# Residue replacements in a minibinder against a Capnocytophaga thiol-disulfide oxidoreductase

The target was a thiol-disulfide oxidoreductase from Capnocytophaga.

Target sequence: MNNSFLIFDGDCLFCNRIAYHLAKSDKRDSFKFVSSISETGQYFIVKYQLQKFVDKTVIVRVGEVFYIKSKAIFMFLKESNMYPLLRFLIWITPTFIADFVYDIIAKHRKKLIKKECPILPPEIRKKFLN

Starting binder sequence: HEEEELEEQRKELMRFLLKILNIMYKLPVKVYKGNKKMVKFLKKVYDKVAKDEQMEEFVKDVV

Nothing was measured in a lab: every structure and every effect below came from computational prediction.

## Step 1: Leu13Gln, Val45Ile, Gln54Arg

Leu13Gln, Val45Ile and Gln54Arg, one in each binder helix, decreased predicted affinity, so the starting design remained the reference. The original residues had rested against the target's Leu112, Phe88 and Leu89, and Tyr83, respectively. Polar glutamine may have been a poor neighbour for Leu112, but the variant could not be placed reliably and the cause stayed open.

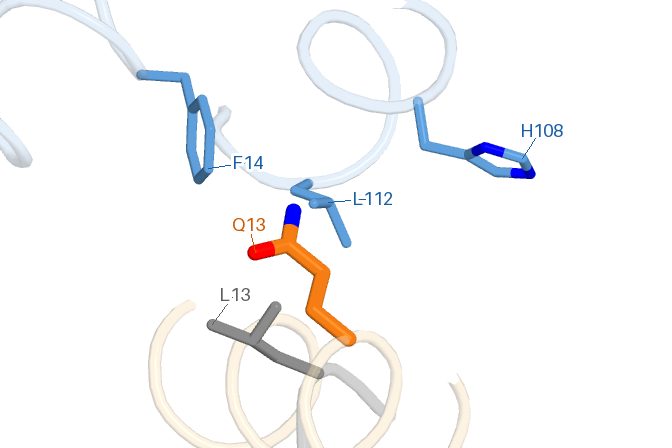
Leu13Gln overlaid on the reference pose near target Phe14, His108 and Leu112, with the old side chain gray, the new one orange and target residues blue. In every panel, a dashed line is a polar contact in that particular model; a bond that most other predictions lack is treated as absent in the text.

## Step 2: Lys48Ala, Phe58Ile

With Lys48Ala in helix 2 and Phe58Ile in helix 3, predicted affinity decreased. Lys48 had lain against target Leu85, and Phe58 against target Ile18 and His21. Both new side chains were smaller and may have covered less nonpolar surface, although no trustworthy pose emerged to show this. Neither was kept.

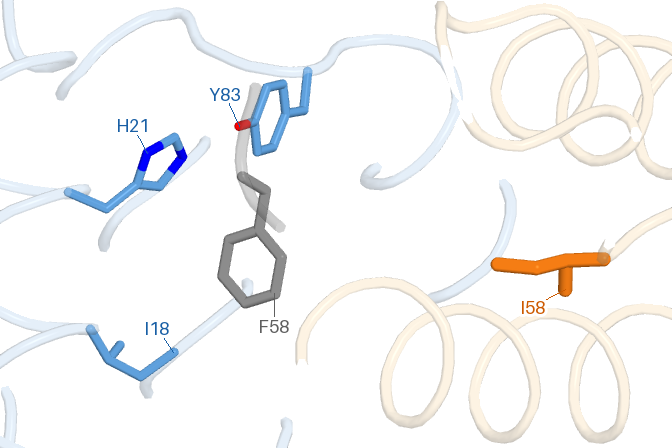
Phe58Ile overlaid on the reference pose, with target Ile18, His21 and Tyr83.

## Step 3: Pro28Thr, Val62Ile

Pro28Thr in helix 1 and Val62Ile in helix 3 increased predicted affinity greatly, and both entered the reference. Pro28 had only grazed target Ile92, whereas Thr28 sat against target Pro94. Val62 had touched target Phe14, Ile18 and Ile113. Ile62 exchanged Phe14 for Arg17 and His21, with a backbone hydrogen bond to Arg17.

Binder Met24, Leu27 and Val31 also gained contacts with target Thr93, Phe100 and Pro94, respectively, while binder Phe16 and Asp61 lost some packing. Removing a proline may have let helix 1 settle along the target, and isoleucine may have filled its site better, but neither was tested alone.

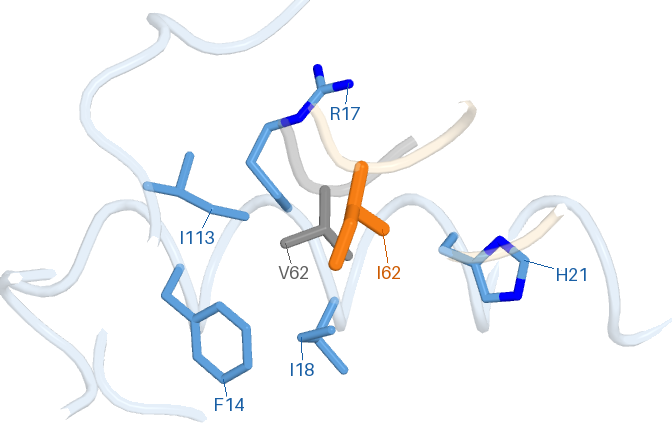
Val62Ile among target Phe14, Arg17, Ile18, His21 and Ile113.

## Step 4: Leu13Val, Tyr46Leu

Pairing Leu13Val with Tyr46Leu decreased predicted affinity, and the reference stood. Val13 met target Leu112, which Leu13 had only brushed in this reference. In helix 2, Tyr46 had contacted target Leu89 and hydrogen-bonded to Thr93, while Leu46 made no lasting contact. Losing the reach of the aromatic ring seemed the likelier cause.

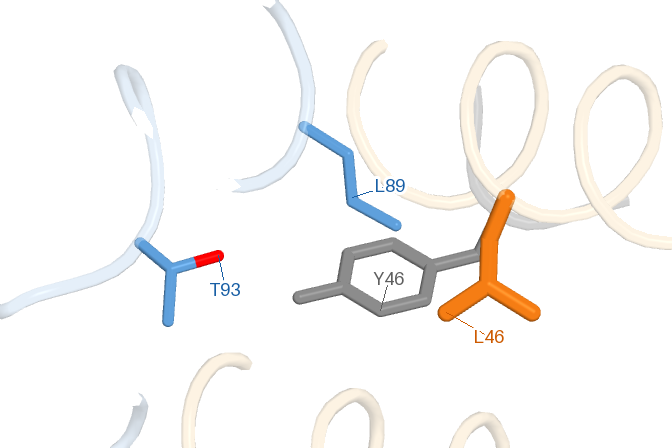
Tyr46Leu beside target Leu89 and Thr93.

## Step 5: Thr28Glu, Asp52Phe

Thr28Glu and Asp52Phe produced a large decrease in predicted affinity and were dropped. Thr28 had touched target Pro94, and Asp52, in the loop before helix 3, had touched target Leu85. A charge may have been unwelcome on the largely nonpolar surface around Pro94, or the loop may have needed its aspartate. The modelled complex was too uncertain to tell.

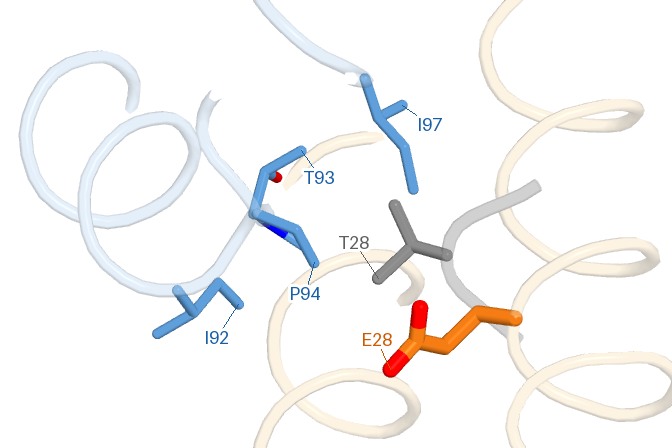
Thr28Glu overlaid on the reference pose, near target Ile92, Thr93, Pro94 and Ile97.

## Step 6: Phe16Ile, Tyr32Ser, Lys48Ser

After Phe16Ile, Tyr32Ser and Lys48Ser, predicted affinity decreased, and none was retained. In helix 1, Phe16 had spanned target Ile105, His108 and Leu112, but Ile16 scarcely reached Leu112. Ser32 lost the tyrosine's contact with target Pro94, and Ser48 only skimmed target Leu85. Each smaller side chain gave up packing, so the cost may have been shared.

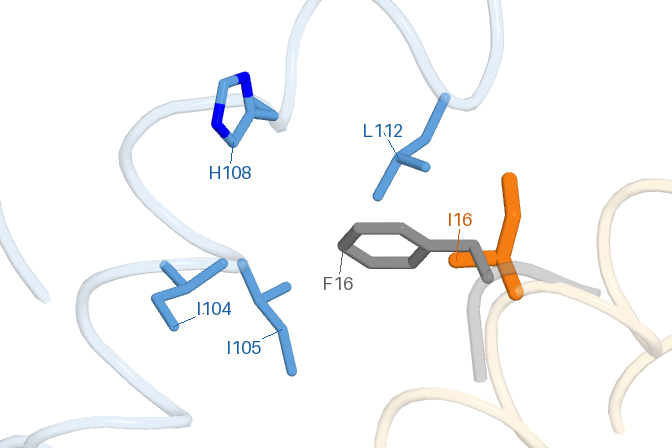
Phe16Ile facing target Ile104, Ile105, His108 and Leu112.

## Step 7: Ile20Tyr, Thr28Met, Ile62Gln

Together, Ile20Tyr, Thr28Met and Ile62Gln decreased predicted affinity sharply and were discarded. Ile20 had nestled against target Val101, Ile104 and Ile105, Thr28 against Pro94, and Ile62 in the site containing Ile18 and Ile113. Crowding along helix 1 and a polar amide between the target's isoleucines were both plausible causes, with no dependable pose to confirm either.

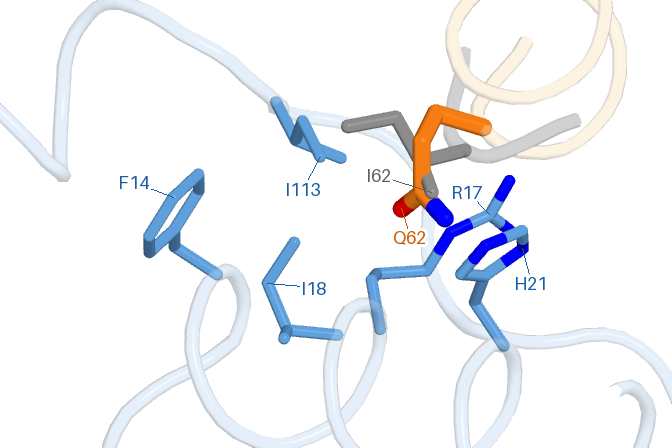
Ile62Gln with target Phe14, Arg17, Ile18, His21 and Ile113.

## Step 8: Glu2Pro, Ile20Ala, Gln54Glu

Glu2Pro, Ile20Ala and Gln54Glu increased predicted affinity, and all were carried into the reference. Binder position 2 had no stable target contact before or after, and position 54 stayed against target Tyr83. Ala20 kept only target Ile105, while nearby binder Met24 gained target Ala98 and lost Leu89. A small, helix-favoring alanine may have eased the fit, but the contacts did not clearly explain the gain.

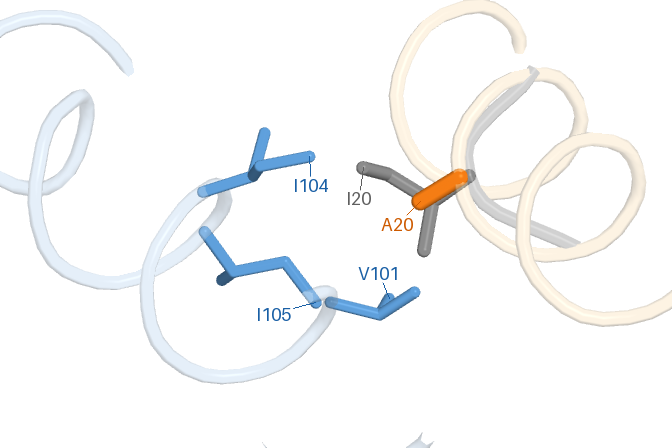
Ile20Ala opposite target Val101, Ile104 and Ile105.

## Step 9: Leu42Val, Glu54Asn

Leu42Val and Glu54Asn left predicted affinity about the same, and the reference was kept. In helix 2, Val42 retained only a trace of the leucine's contact with target Ile92, and Asn54 still met target Tyr83. Neither full packing at binder position 42 nor a negative charge at 54 appeared essential.

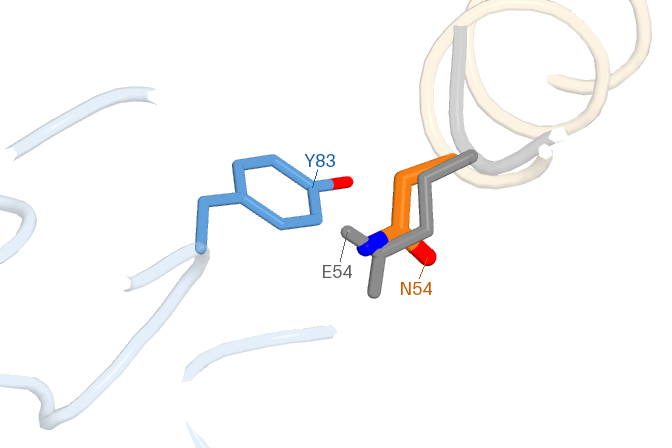
Glu54Asn next to target Tyr83.

## Step 10: Tyr46Phe, Phe58Leu

With Tyr46Phe and Phe58Leu, predicted affinity was essentially unchanged, and neither was adopted. Phe46 stayed on target Leu89 but lacked the hydroxyl that had bonded to Thr93. Leu58 held target His21 and let go of Ile18. Set beside step 4, this suggested that the ring at position 46 mattered more than its hydrogen bond.

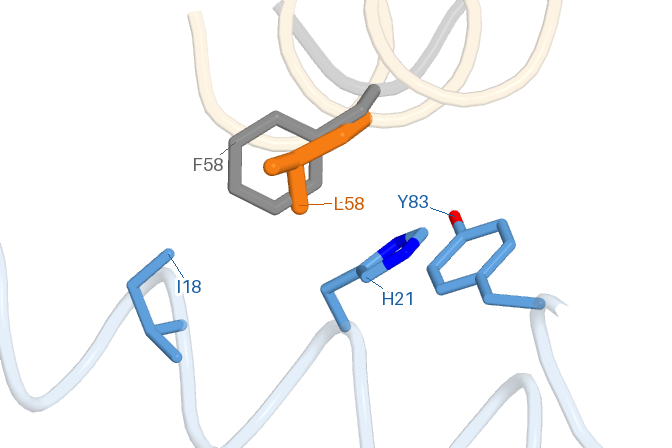
Phe58Leu near target Ile18, His21 and Tyr83.

## Step 11: Phe41Leu, Phe58Leu, Ile62Phe

Combining Phe41Leu, Phe58Leu and Ile62Phe decreased predicted affinity, leaving the reference in place. Phe41 in helix 2 had covered target Phe88 and Ile92, whereas Leu41 just grazed Phe88. Leu58 again kept only target His21. Phe62 reached target Phe14 but lost His21, and neighbouring binder Val63 lost its contact with target Ile113 and its backbone hydrogen bond to Lys115.

New hydrogen bonds from binder Glu54 to the backbone of target Leu85 and Leu86 did not make up the difference. The bulky ring may have displaced the binder's tail, though its effect was not isolated.

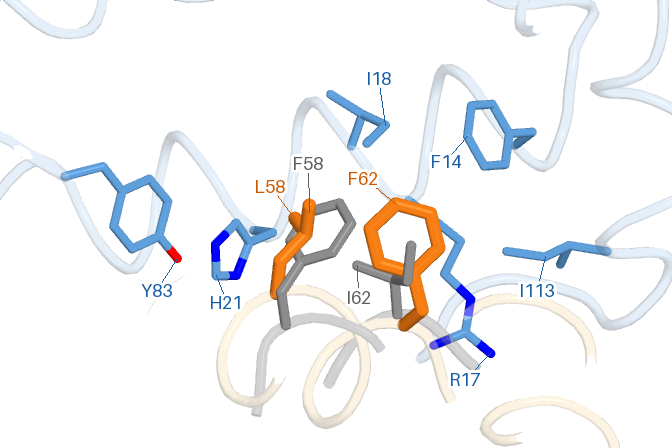
Ile62Phe and Phe58Leu with target Phe14, Arg17, Ile18, His21, Tyr83 and Ile113.

## Step 12: Phe41Leu, Leu42Glu

Phe41Leu with Leu42Glu held predicted affinity roughly level and was not carried forward. Both new residues touched target Ile92, although position 41 lost Phe88. Glu42 also hydrogen-bonded to target Thr93, while binder Tyr46 lost its hold on Thr93 and Leu89. The new bond, plus one from binder Tyr32 to the backbone of Ile92, may have offset those losses.

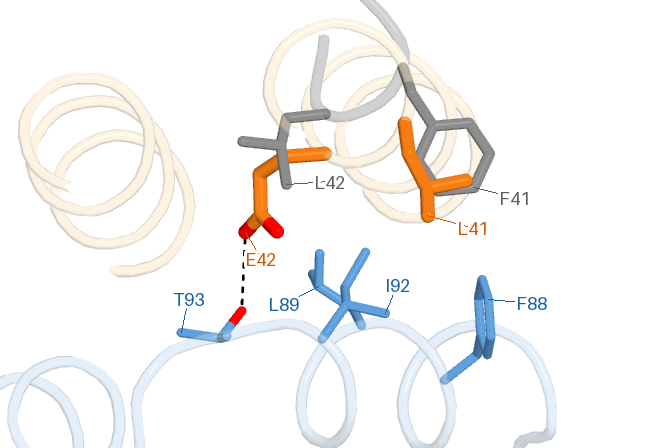
Phe41Leu and Leu42Glu alongside target Phe88, Leu89, Ile92 and Thr93.

## Step 13: Met24Val, Leu42Gln, Tyr46Gln

Met24Val, Leu42Gln and Tyr46Gln brought a steep decrease in predicted affinity and were set aside. Met24 had reached target Thr93, Ala98 and Val101, while Leu42 and Tyr46 had covered target Ile92 and Leu89. The variant had no reliable placement. Shortening one side chain and swapping the others for polar amides probably weakened the hydrophobic middle of the interface.

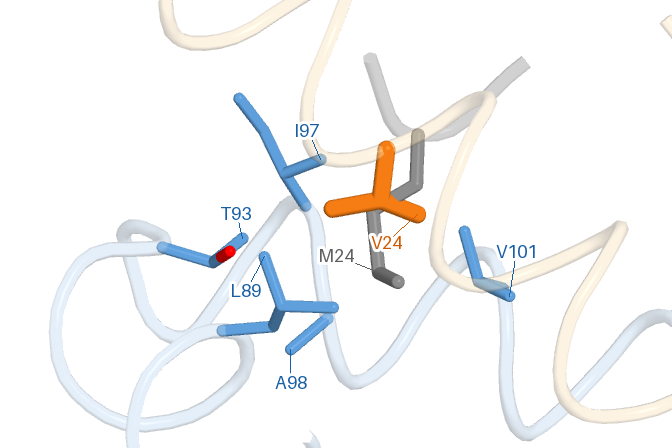
Met24Val with target Leu89, Thr93, Ile97, Ala98 and Val101.

## Step 14: Tyr46Leu, Asp61Tyr

Under Tyr46Leu and Asp61Tyr, predicted affinity decreased greatly, so the reference stayed. Leu46 touched target Leu89 but could not bond to Thr93. In helix 3, Asp61 had made a hydrogen bond to target His21 and a salt bridge with Lys24; Tyr61 merely leaned on His21. Tyr46Leu had already accompanied a decrease, and losing both polar links at position 61 may have deepened it.

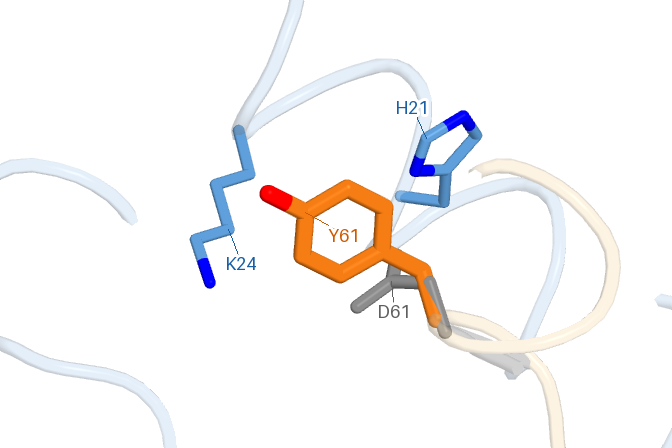
Asp61Tyr beside target His21 and Lys24.

## Step 15: Phe16His, Leu42Glu

Phe16His and Leu42Glu strongly decreased predicted affinity, and neither was kept. The binder shifted on the target. His16 retained target Leu112 but lost Ile105 and His108, position 42 moved from target Ile92 to Pro94 and Phe96, and binder Tyr46 came away from Leu89 and Thr93. Since Leu42Glu had been tolerated in step 12, the smaller, more polar ring at position 16 was the likelier cause.

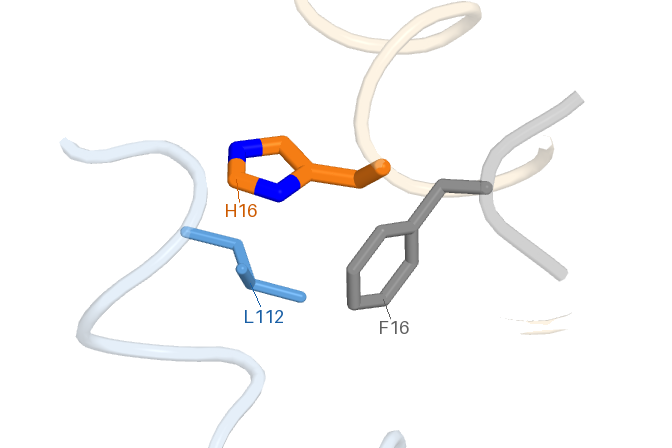
Phe16His near target Leu112, with the reference binder overlaid on the new pose.

## Step 16: Lys48Ser, Asp61Ser

Lys48Ser and Asp61Ser made no appreciable difference to predicted affinity, and the reference held. Ser48 still contacted target Leu85. Ser61 preserved the packing and hydrogen bond with target His21 but gave up the salt bridge to Lys24, which suggested that this bridge was dispensable.

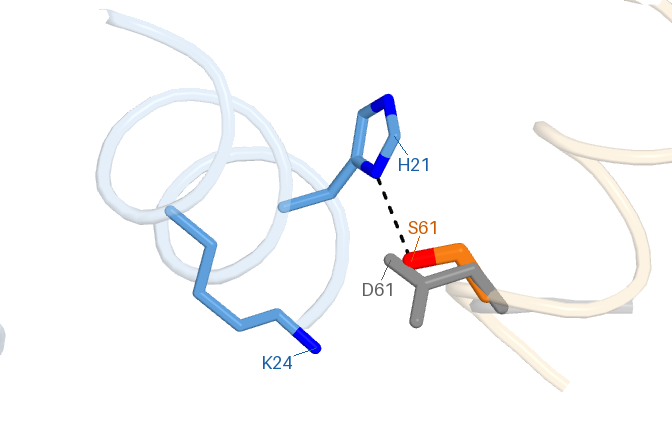
Asp61Ser beside target His21 and Lys24.

## Step 17: Phe16Gln, Ile23Leu, Ile62Tyr

The replacements Phe16Gln, Ile23Leu and Ile62Tyr decreased predicted affinity and were not adopted. Gln16 kept only target Leu112, while Leu23 in helix 1 firmed up a faint contact with target Val101. Tyr62 gained target Phe14 but lost His21 and Ile113. As in step 11, binder Glu54 gained hydrogen bonds to the target backbone, and binder Val63 detached from target Ile113 and Lys115. Both thinner packing at position 16 and the disturbed tail could have contributed.

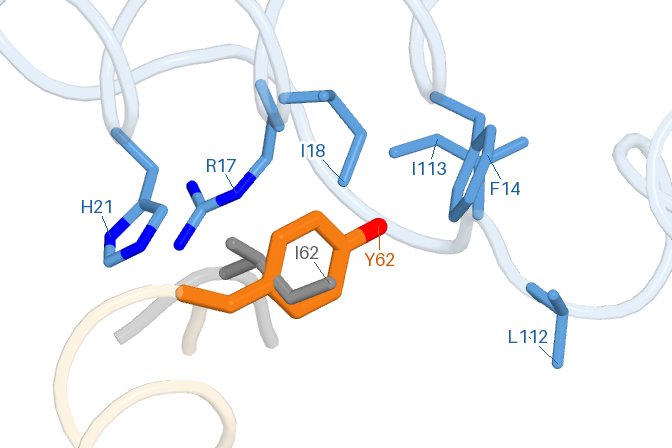
Ile62Tyr among target Phe14, Arg17, Ile18, His21, Leu112 and Ile113.

## Final design: Glu2Pro, Ile20Ala, Pro28Thr, Gln54Glu, Val62Ile

The best design was the reference from step 8, which included the replacements from step 3. Its predicted affinity was far above that of the start, and its interface was modelled with confidence.

Final binder sequence: HPEEELEEQRKELMRFLLKALNIMYKLTVKVYKGNKKMVKFLKKVYDKVAKDEEMEEFVKDIV

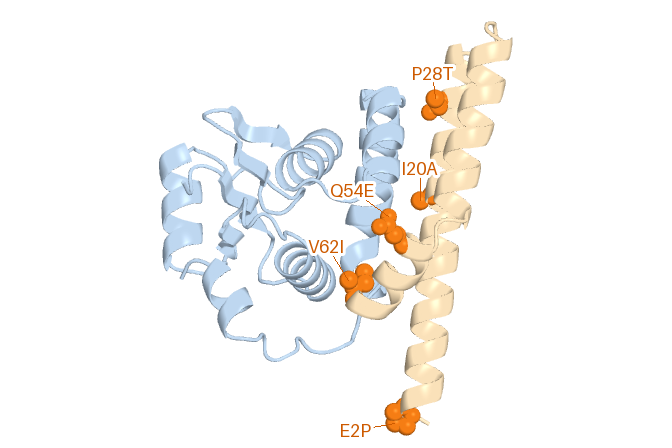
The whole final complex, with the target pale blue, the binder pale orange and side chains that differ from the start as orange spheres.

## What the predictions favored

The predictions favored broad nonpolar coverage of the target from Leu85 to Ile113, together with a snug fit near its Ile18 and His21. Because every step combined replacements, the preferences at single positions were inferences.

In binder helix 1, they favored phenylalanine at 16 across target Ile105, His108 and Leu112, small alanine at 20 against Ile105, and long methionine at 24 reaching Thr93, Ala98 and Val101. Compact threonine at 28 suited target Pro94.

In helix 2, they favored an aromatic ring at 46, tyrosine or phenylalanine, against target Leu89. Nonpolar binder residues at 41, 45 and 49 covered the surrounding target Leu85, Phe88 and Ile92. Binder positions 42 and 48 accepted some smaller or polar residues, depending on the accompanying replacements.

In helix 3, they favored isoleucine at 62 among target Arg17, Ile18, His21 and Ile113, and a short hydrogen-bonding residue at 61, aspartate or serine, facing His21. Phenylalanine or leucine could serve at 58, and glutamate or asparagine at 54.

The replacements to avoid, as far as the predictions showed, were smaller or more polar residues at binder position 16, non-aromatic ones at 46, long or bulky ones at 20, 28 and 61, and aromatic or polar ones at 62.